A binder for this site on an F5/8 type C domain-containing protein from the Terrabacteria group faces a mixed chemical problem. Strands and loops present charged side chains, aromatic rings and exposed backbone close together, so covering the nonpolar surface risks cutting polar groups off from water without giving them a new partner.

The target sequence is: MRESQTAVLERGAILHDQLATEPFEVAWADQARWFVQFLTPDDAEVTITVQVSPDGLTWVDHEITPRVVVADGMTTVPVSDLGHWIRLVLRRTGGSNPPLTRIYLTLKE

The starting design, a helical minibinder of 77 residues, is: NSFYYEIMYTARKEFRYLLENVLGLPEREVARDVTRFHREFNRLQRRLQREGASFDEAVRRAERLALDFIAEARRRQ

Backbone model:
Amino acid sequence: MRESQTAVLERGAILHDQLATEPFEVAWADQARWFVQFLTPDDAEVTITVQVSPDGLTWVDHEITPRVVVADGMTTVPVSDLGHWIRLVLRRTGGSNPPLTRIYLTLKE
Amino acid sequence: NSFYYEIMYTARKEFRYLLENVLGLPEREVARDVTRFHREFNRLQRRLQREGASFDEAVRRAERLALDFIAEARRRQ
């Protein structure tokens, strides 16, 4: 049977400069989709980078172009060709009040 | 079923905290143990979803898995 999984990686993390989600094992999955929600808006620019790893310890950027958004509302990033481990890295530039950030990951076999 | 991923978030965060702050493990050992835990924890989550396990059962099994990993880490020190 085809499996799926939904996980919350951050419920409301303050995005000061940068954060990286915990390593997430995805070897069983074919497709992933990240959701990033800024619970408190800020006019900062946030760069959203998907990273992959063979062992959950050493990371490289995935081939998809990093997404650049304003820290307001919700955005989504689909990912294919997942490898074994995946994480999301958010980097903030500018702004006045670091936003509270919620991050979801959804996975499908 | 959304309540499973909320339970599993809590267990993941508490596991890293215990290794770092209670056991005081070096960063590389914490990262390795967290990675191993996440693999088994994700398998447990998918199994619990397939079984239709109750909230209380999910919490008990998640806590048991975390405690087993912590006990193993302590034995290696």

All structures and changes in binding described here come from computation, not from measurement. Each swap is made in the binder, and each trial is compared with the current lead, which at first is the starting design.

## Trial 1: Y5A, R12V, N42V

Swapping in Y5A, R12V and N42V gives a far poorer predicted binder. In the current lead, Y5 on helix 1 lies against the target's T6, A7, V8 and Y104. The binder's R12 and N42 both rest on target F24, and N42 hydrogen-bonds to the backbone of target E25. The swaps remove a ring, a charge and an amide, but the variant cannot be placed reliably, so which loss matters is unknown.

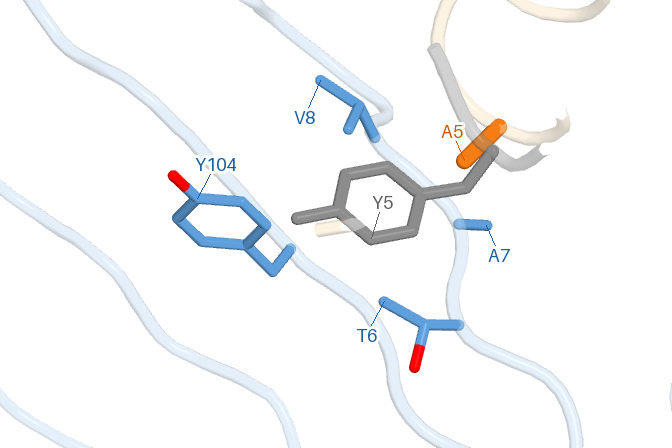
Y5A is shown near target T6, A7, V8 and Y104, with the old side chain gray, the new one orange and target residues blue. These views use one predicted model apiece and draw its polar contacts as dashes; the text counts only contacts that most of the models share.

## Trial 2: Q49V

With Q49V, computed binding stays about level, and the swap is not kept. Q49 on helix 2 hydrogen-bonds to the backbone of target S4, whereas valine finds no lasting partner. That bond may be worth little, or small shifts elsewhere, such as binder R46 settling against target Q5, may offset its loss.

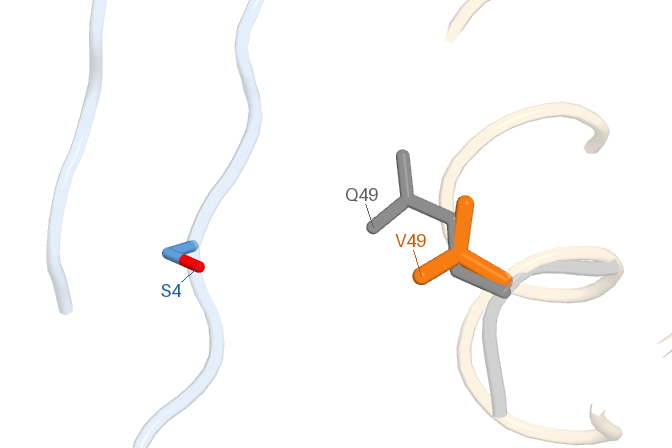
Q49V is shown beside target S4.

## Trial 3: Y5I, R12W, N42L

The combination of Y5I, R12W and N42L scores far below the current lead. Hydrophobic side chains replace the tyrosine over target T6 to V8 and the polar residues around target F24, and no dependable bound arrangement emerges. Offering that ring greasier neighbours is apparently not enough, though the effects of the swaps cannot be separated.

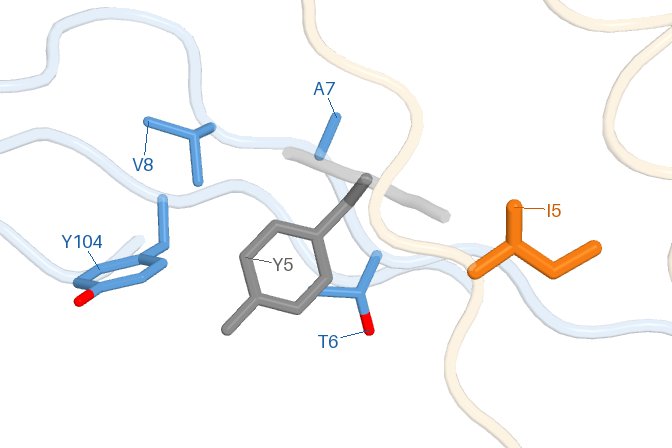
Y5I is shown by target T6, A7, V8 and Y104, with the variant laid onto the earlier design's pose.

## Trial 4: Y9D, R39F, R50E

Y9D, R39F and R50E together make the design less likely to bind, by the model. Beforehand, binder Y9 stretches across target V8, L9, E10 and R11, binder R39 leans on target W85, and binder R50 forms a salt bridge with target E3. The new carboxylates could be repelled by the target's E10 and E3, but the variant's position is too uncertain to confirm this.

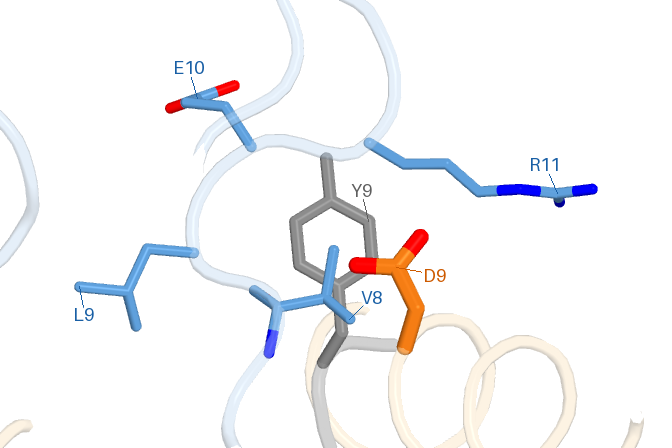
Y9D is drawn with target V8, L9, E10 and R11.

## Trial 5: R12V, R16H, Q45L

Computed binding goes down sharply with R12V, R16H and Q45L. In the current lead, R12 touches target F24, R16 pairs with target E22, and Q45 hydrogen-bonds to the target's Q5 and T6 backbone. Leucine's side chain cannot make such bonds, and histidine is shorter than arginine and mostly uncharged. Lost polar contacts are a plausible cause, although the model offers no trustworthy complex to inspect.

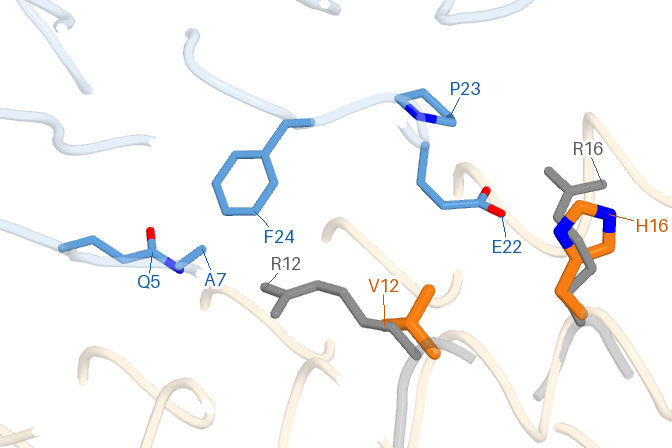
R16H and R12V appear near target Q5, A7, E22, P23 and F24, with the variant overlaid on the earlier design's pose.

## Trial 6: Y5R, N42M

The variant carrying Y5R and N42M ranks far lower, leaving the starting design as the current lead. A flexible cation replaces the ring that lies on target T6 to V8, and methionine lacks the amide that bonds to the backbone of target E25. Either could be costly, and where the new side chains would sit remains unresolved.

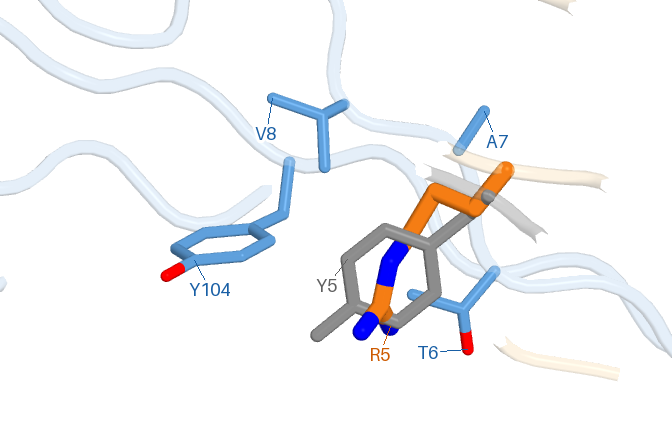
Y5R is drawn with target T6, A7, V8 and Y104.

## Trial 7: Y5P, H38N

Y5P with H38N yields a far better predicted binder, which becomes the current lead. Proline touches only target T6, much less surface than tyrosine covers, but its rigid ring is often tolerated near the start of a helix. On helix 2, H38 rests on target E22 and bonds to the backbone of target P23. N38 keeps that bond, adds one to the backbone of target E25, and fits against target F24 and W85.

The binder's V34 and T35 also gain contact with target E22 and G56, respectively. The smaller asparagine may let helix 2 seat more closely, but neither swap is tested alone, so the credit belongs to the pair.

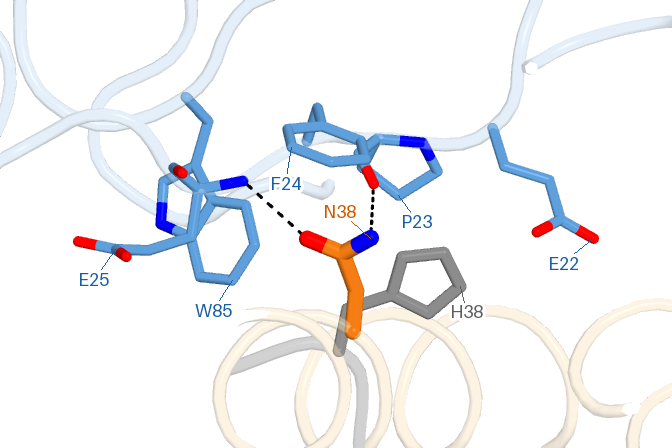
H38N is shown among target E22, P23, F24, E25 and W85.

## Trial 8: E6F, N42Y

Adding E6F and N42Y sends computed binding far down. Binder E6 forms a salt bridge with target R11, while phenylalanine lies against target V8 and R11 without answering the charge. Y42 still touches target F24 but now bonds to target Q5 through its own backbone, and binder N38 loses its hold on target E25 and W85. The lost charge pair, crowding at position 42, or both could be responsible.

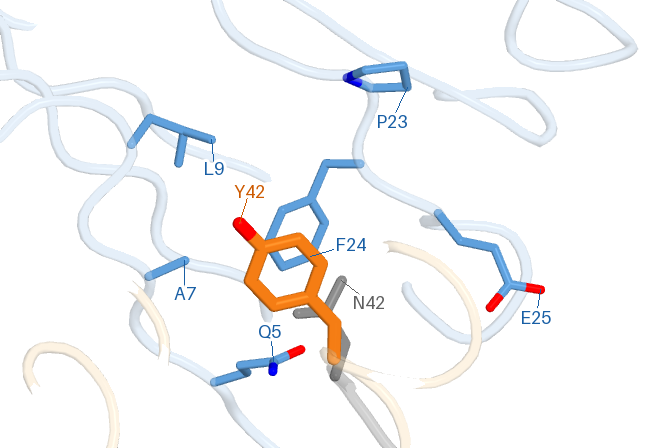
N42Y is drawn with target Q5, A7, L9, P23, F24 and E25.

## Trial 9: R16L

R16L scores about the same as the current lead and is not carried forward. The arginine's salt bridge to target E22 gives way to a glancing contact, but binder K13 picks up a bridge to that glutamate, which may compensate. Binder N38 again lets go of target E25 and W85, suggesting that those contacts are dispensable.

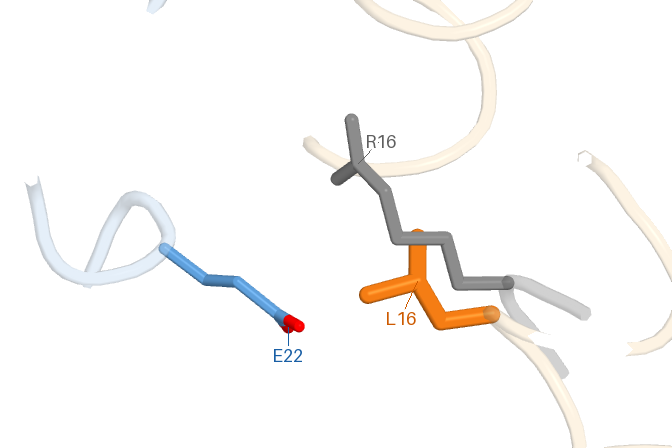
R16L is shown beside target E22.

## Trial 10: K13H, Q49L

By the model, a design with K13H and Q49L is far less likely to bind. K13 pairs with target E10, whereas histidine holds no persistent contact. Position 49 only grazes target S4 with either side chain. The missing salt bridge is thus the likelier cause, though it is not isolated, and a new bridge from binder E6 to target R102 does not rescue the design.

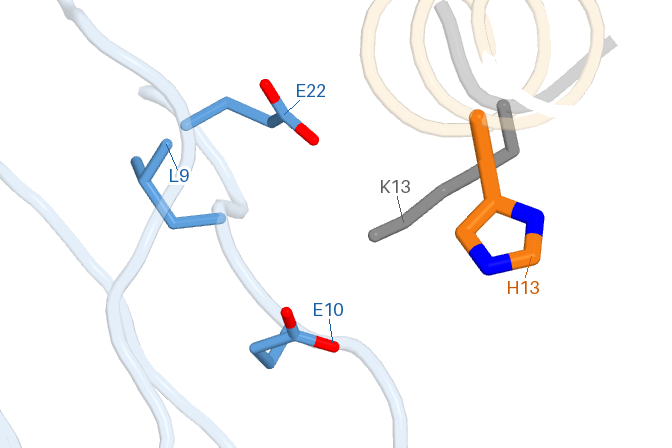
K13H is drawn with target L9, E10 and E22.

## Trial 11: E6I, R16P

E6I and R16P produce a much poorer predicted binder. Isoleucine stays against target R11 but cannot form glutamate's salt bridge, and proline gives up the bridge to target E22. Since leucine is tolerated at position 16, losing that arginine seems an insufficient explanation. Suspicion falls on the lost charge at position 6 and on proline straining the interior of helix 1.

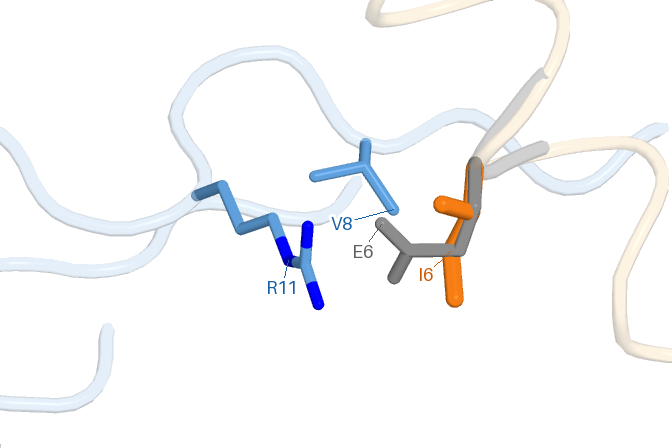
E6I is shown near target V8 and R11.

## Trial 12: P5L, R12V, R32S

With P5L, R12V and R32S, the design ranks far below the current lead. Leucine extends position 5's contact from target T6 to A7 and V8, while position 32 just brushes target L57 before and after. Binder R12 in the current lead bonds to the backbone of target V8 and pairs with target E22, but valine merely rests against that glutamate. These polar losses may outweigh the added packing.

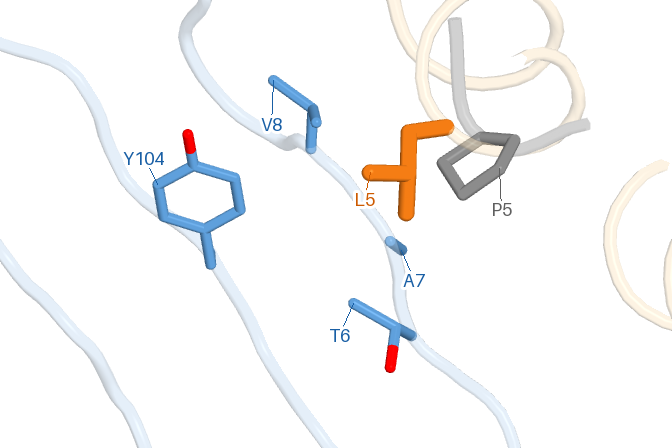
P5L is drawn with target T6, A7, V8 and Y104.

## Trial 13: T35V

Computed binding goes up with T35V, and this variant becomes the current lead. Threonine sits against target G56 and W85 and hydrogen-bonds to the G56 backbone. Valine trades the hydroxyl for a methyl, giving up that bond but nestling among target P23, G56, L57 and W85. Binder R39 also comes to rest on that tryptophan. As the two side chains are similar in size, the gain probably reflects a better match to a largely nonpolar patch.

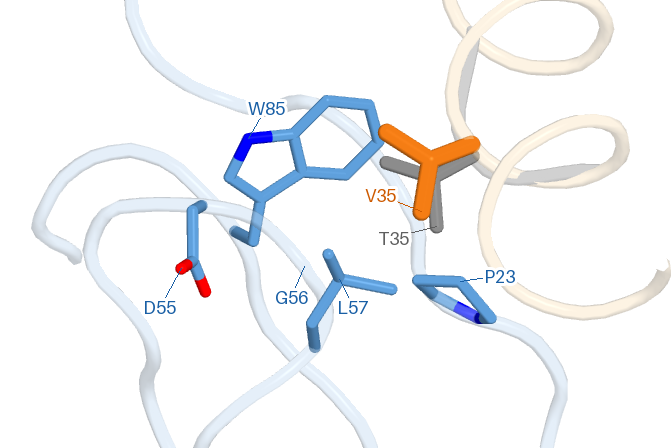
T35V is shown among target P23, D55, G56, L57 and W85.

## Trial 14: K13R

K13R leaves the ranking essentially unchanged, so lysine stays. Both side chains form a salt bridge with target E10, and no other contacts shift. A positive charge with enough reach seems to count for more here than the shape of the group carrying it.

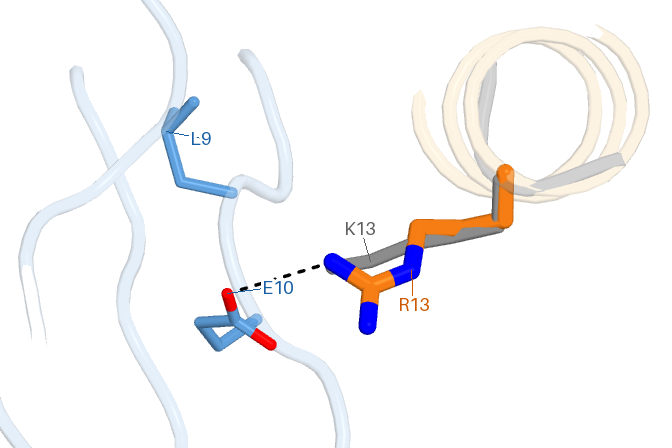
K13R is drawn beside target L9 and E10.

## Trial 15: E6W, R46Y

The pair E6W and R46Y scores far below the current lead. Tryptophan spreads over target V8, R11, R102 and Y104 at the price of the salt bridge to R11. Binder R46 bonds to target Q5 and lies against target Q5 and W28, whereas tyrosine turns to target E3. Broader aromatic contact apparently cannot replace what is lost, although either swap could dominate.

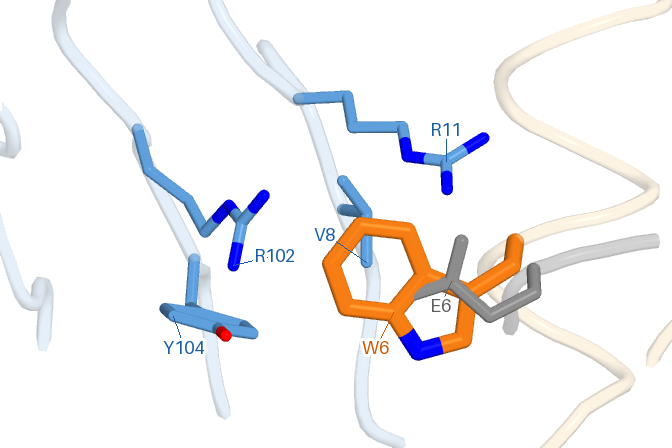
E6W is shown with target V8, R11, R102 and Y104.

## Trial 16: Y9I

Y9I alone makes a poorer predicted binder. Tyrosine runs along target V8 to R11 and hydrogen-bonds to the R11 backbone, while the shorter isoleucine reaches only target V8 and L9. Binder R12 also loses its bond to the backbone of target V8. New contacts from binder E6 and R16 do not make up the difference, which suggests that this stretch suits a long, flat side chain with a polar tip.

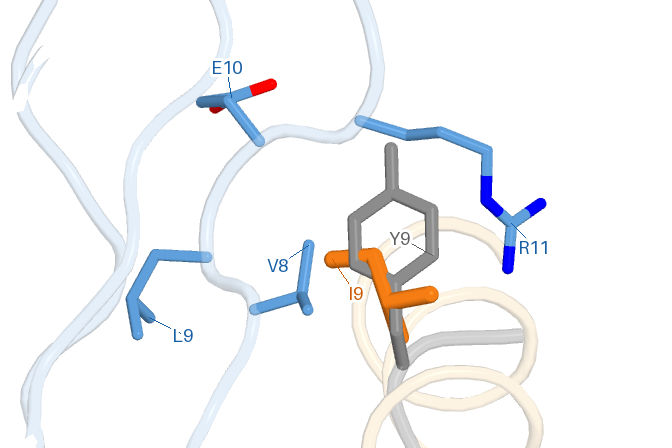
Y9I is drawn along target V8, L9, E10 and R11.

## Trial 17: V35W

After V35W, the design is much less likely to bind, by the model. Tryptophan keeps valine's contact with target G56 and W85 but loses target P23 and L57, and binder R39 comes off target W85. The indole is probably too bulky for the space valine fills. Binder N38 regains target E25 and W85, another sign that those contacts do not decide the ranking.

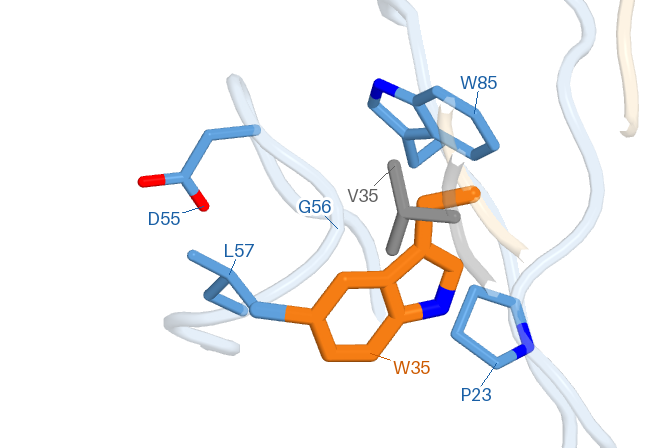
V35W is shown among target P23, D55, G56, L57 and W85.

## Trial 18: V34L, N42G, L67D

Together, V34L, N42G and L67D rank higher and give a new current lead. Position 34 exchanges packing against target P23 for a faint touch on target E22. Glycine gives up asparagine's contact with target F24 and bonds through its backbone to target Q5. Position 67, on helix 3, has no regular target contact in either form.

On helix 1, R12 gains a bond to the backbone of target L9 and settles against target E22, which binder K13 now bridges too. Removing the side chain at 42 may let the helices sit more snugly, but no single swap can claim the gain.

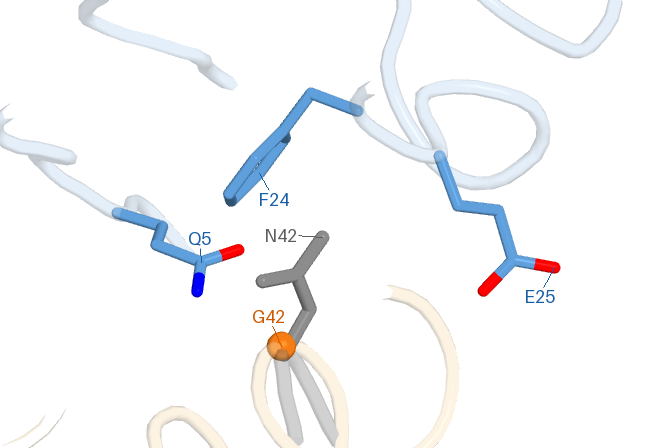
N42G is drawn with target Q5, F24 and E25.

## The final design

The best design overall is that of trial 18, a far better predicted binder than the start, with a confidently modelled interface. It carries Y5P, V34L, T35V, H38N, N42G and L67D.

Its sequence is: NSFYPEIMYTARKEFRYLLENVLGLPEREVARDLVRFNREFGRLQRRLQREGASFDEAVRRAERLADDFIAEARRRQ

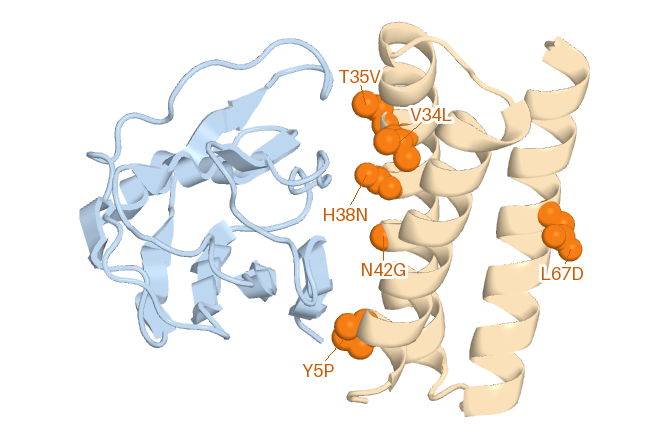
The whole final complex is shown with the target pale blue, the binder pale orange and the side chains that differ from the start as orange spheres.

## What the target wants

On binder helix 1, the predictions favor tyrosine at 9, lying along target V8 to R11, surrounded by complementary charges. These are an acid at 6 for target R11, lysine or arginine at 13 for target E10, and arginine at 12 for target E22 and the strand backbone. The case for those charges rests mainly on combined swaps, while the charge at 16 appears dispensable.

On helix 2, they favor a compact nonpolar side chain at 35, where valine among target P23, G56, L57 and W85 outranks both threonine and tryptophan. Asparagine at 38 and glycine at 42 belong to the top design, as does proline at 5 on helix 1, though each arrives with other swaps. Binder Q45, R46 and R50 supply polar partners for target Q5 and E3, whereas position 49 tolerates valine.

The predictions argue against shortening the tyrosine at 9 or crowding position 35. Less directly, they also disfavor large side chains at 42, proline well inside helix 1, and trading the salt bridges at 6, 12 and 13 for uncharged side chains, even ones that touch more of the target.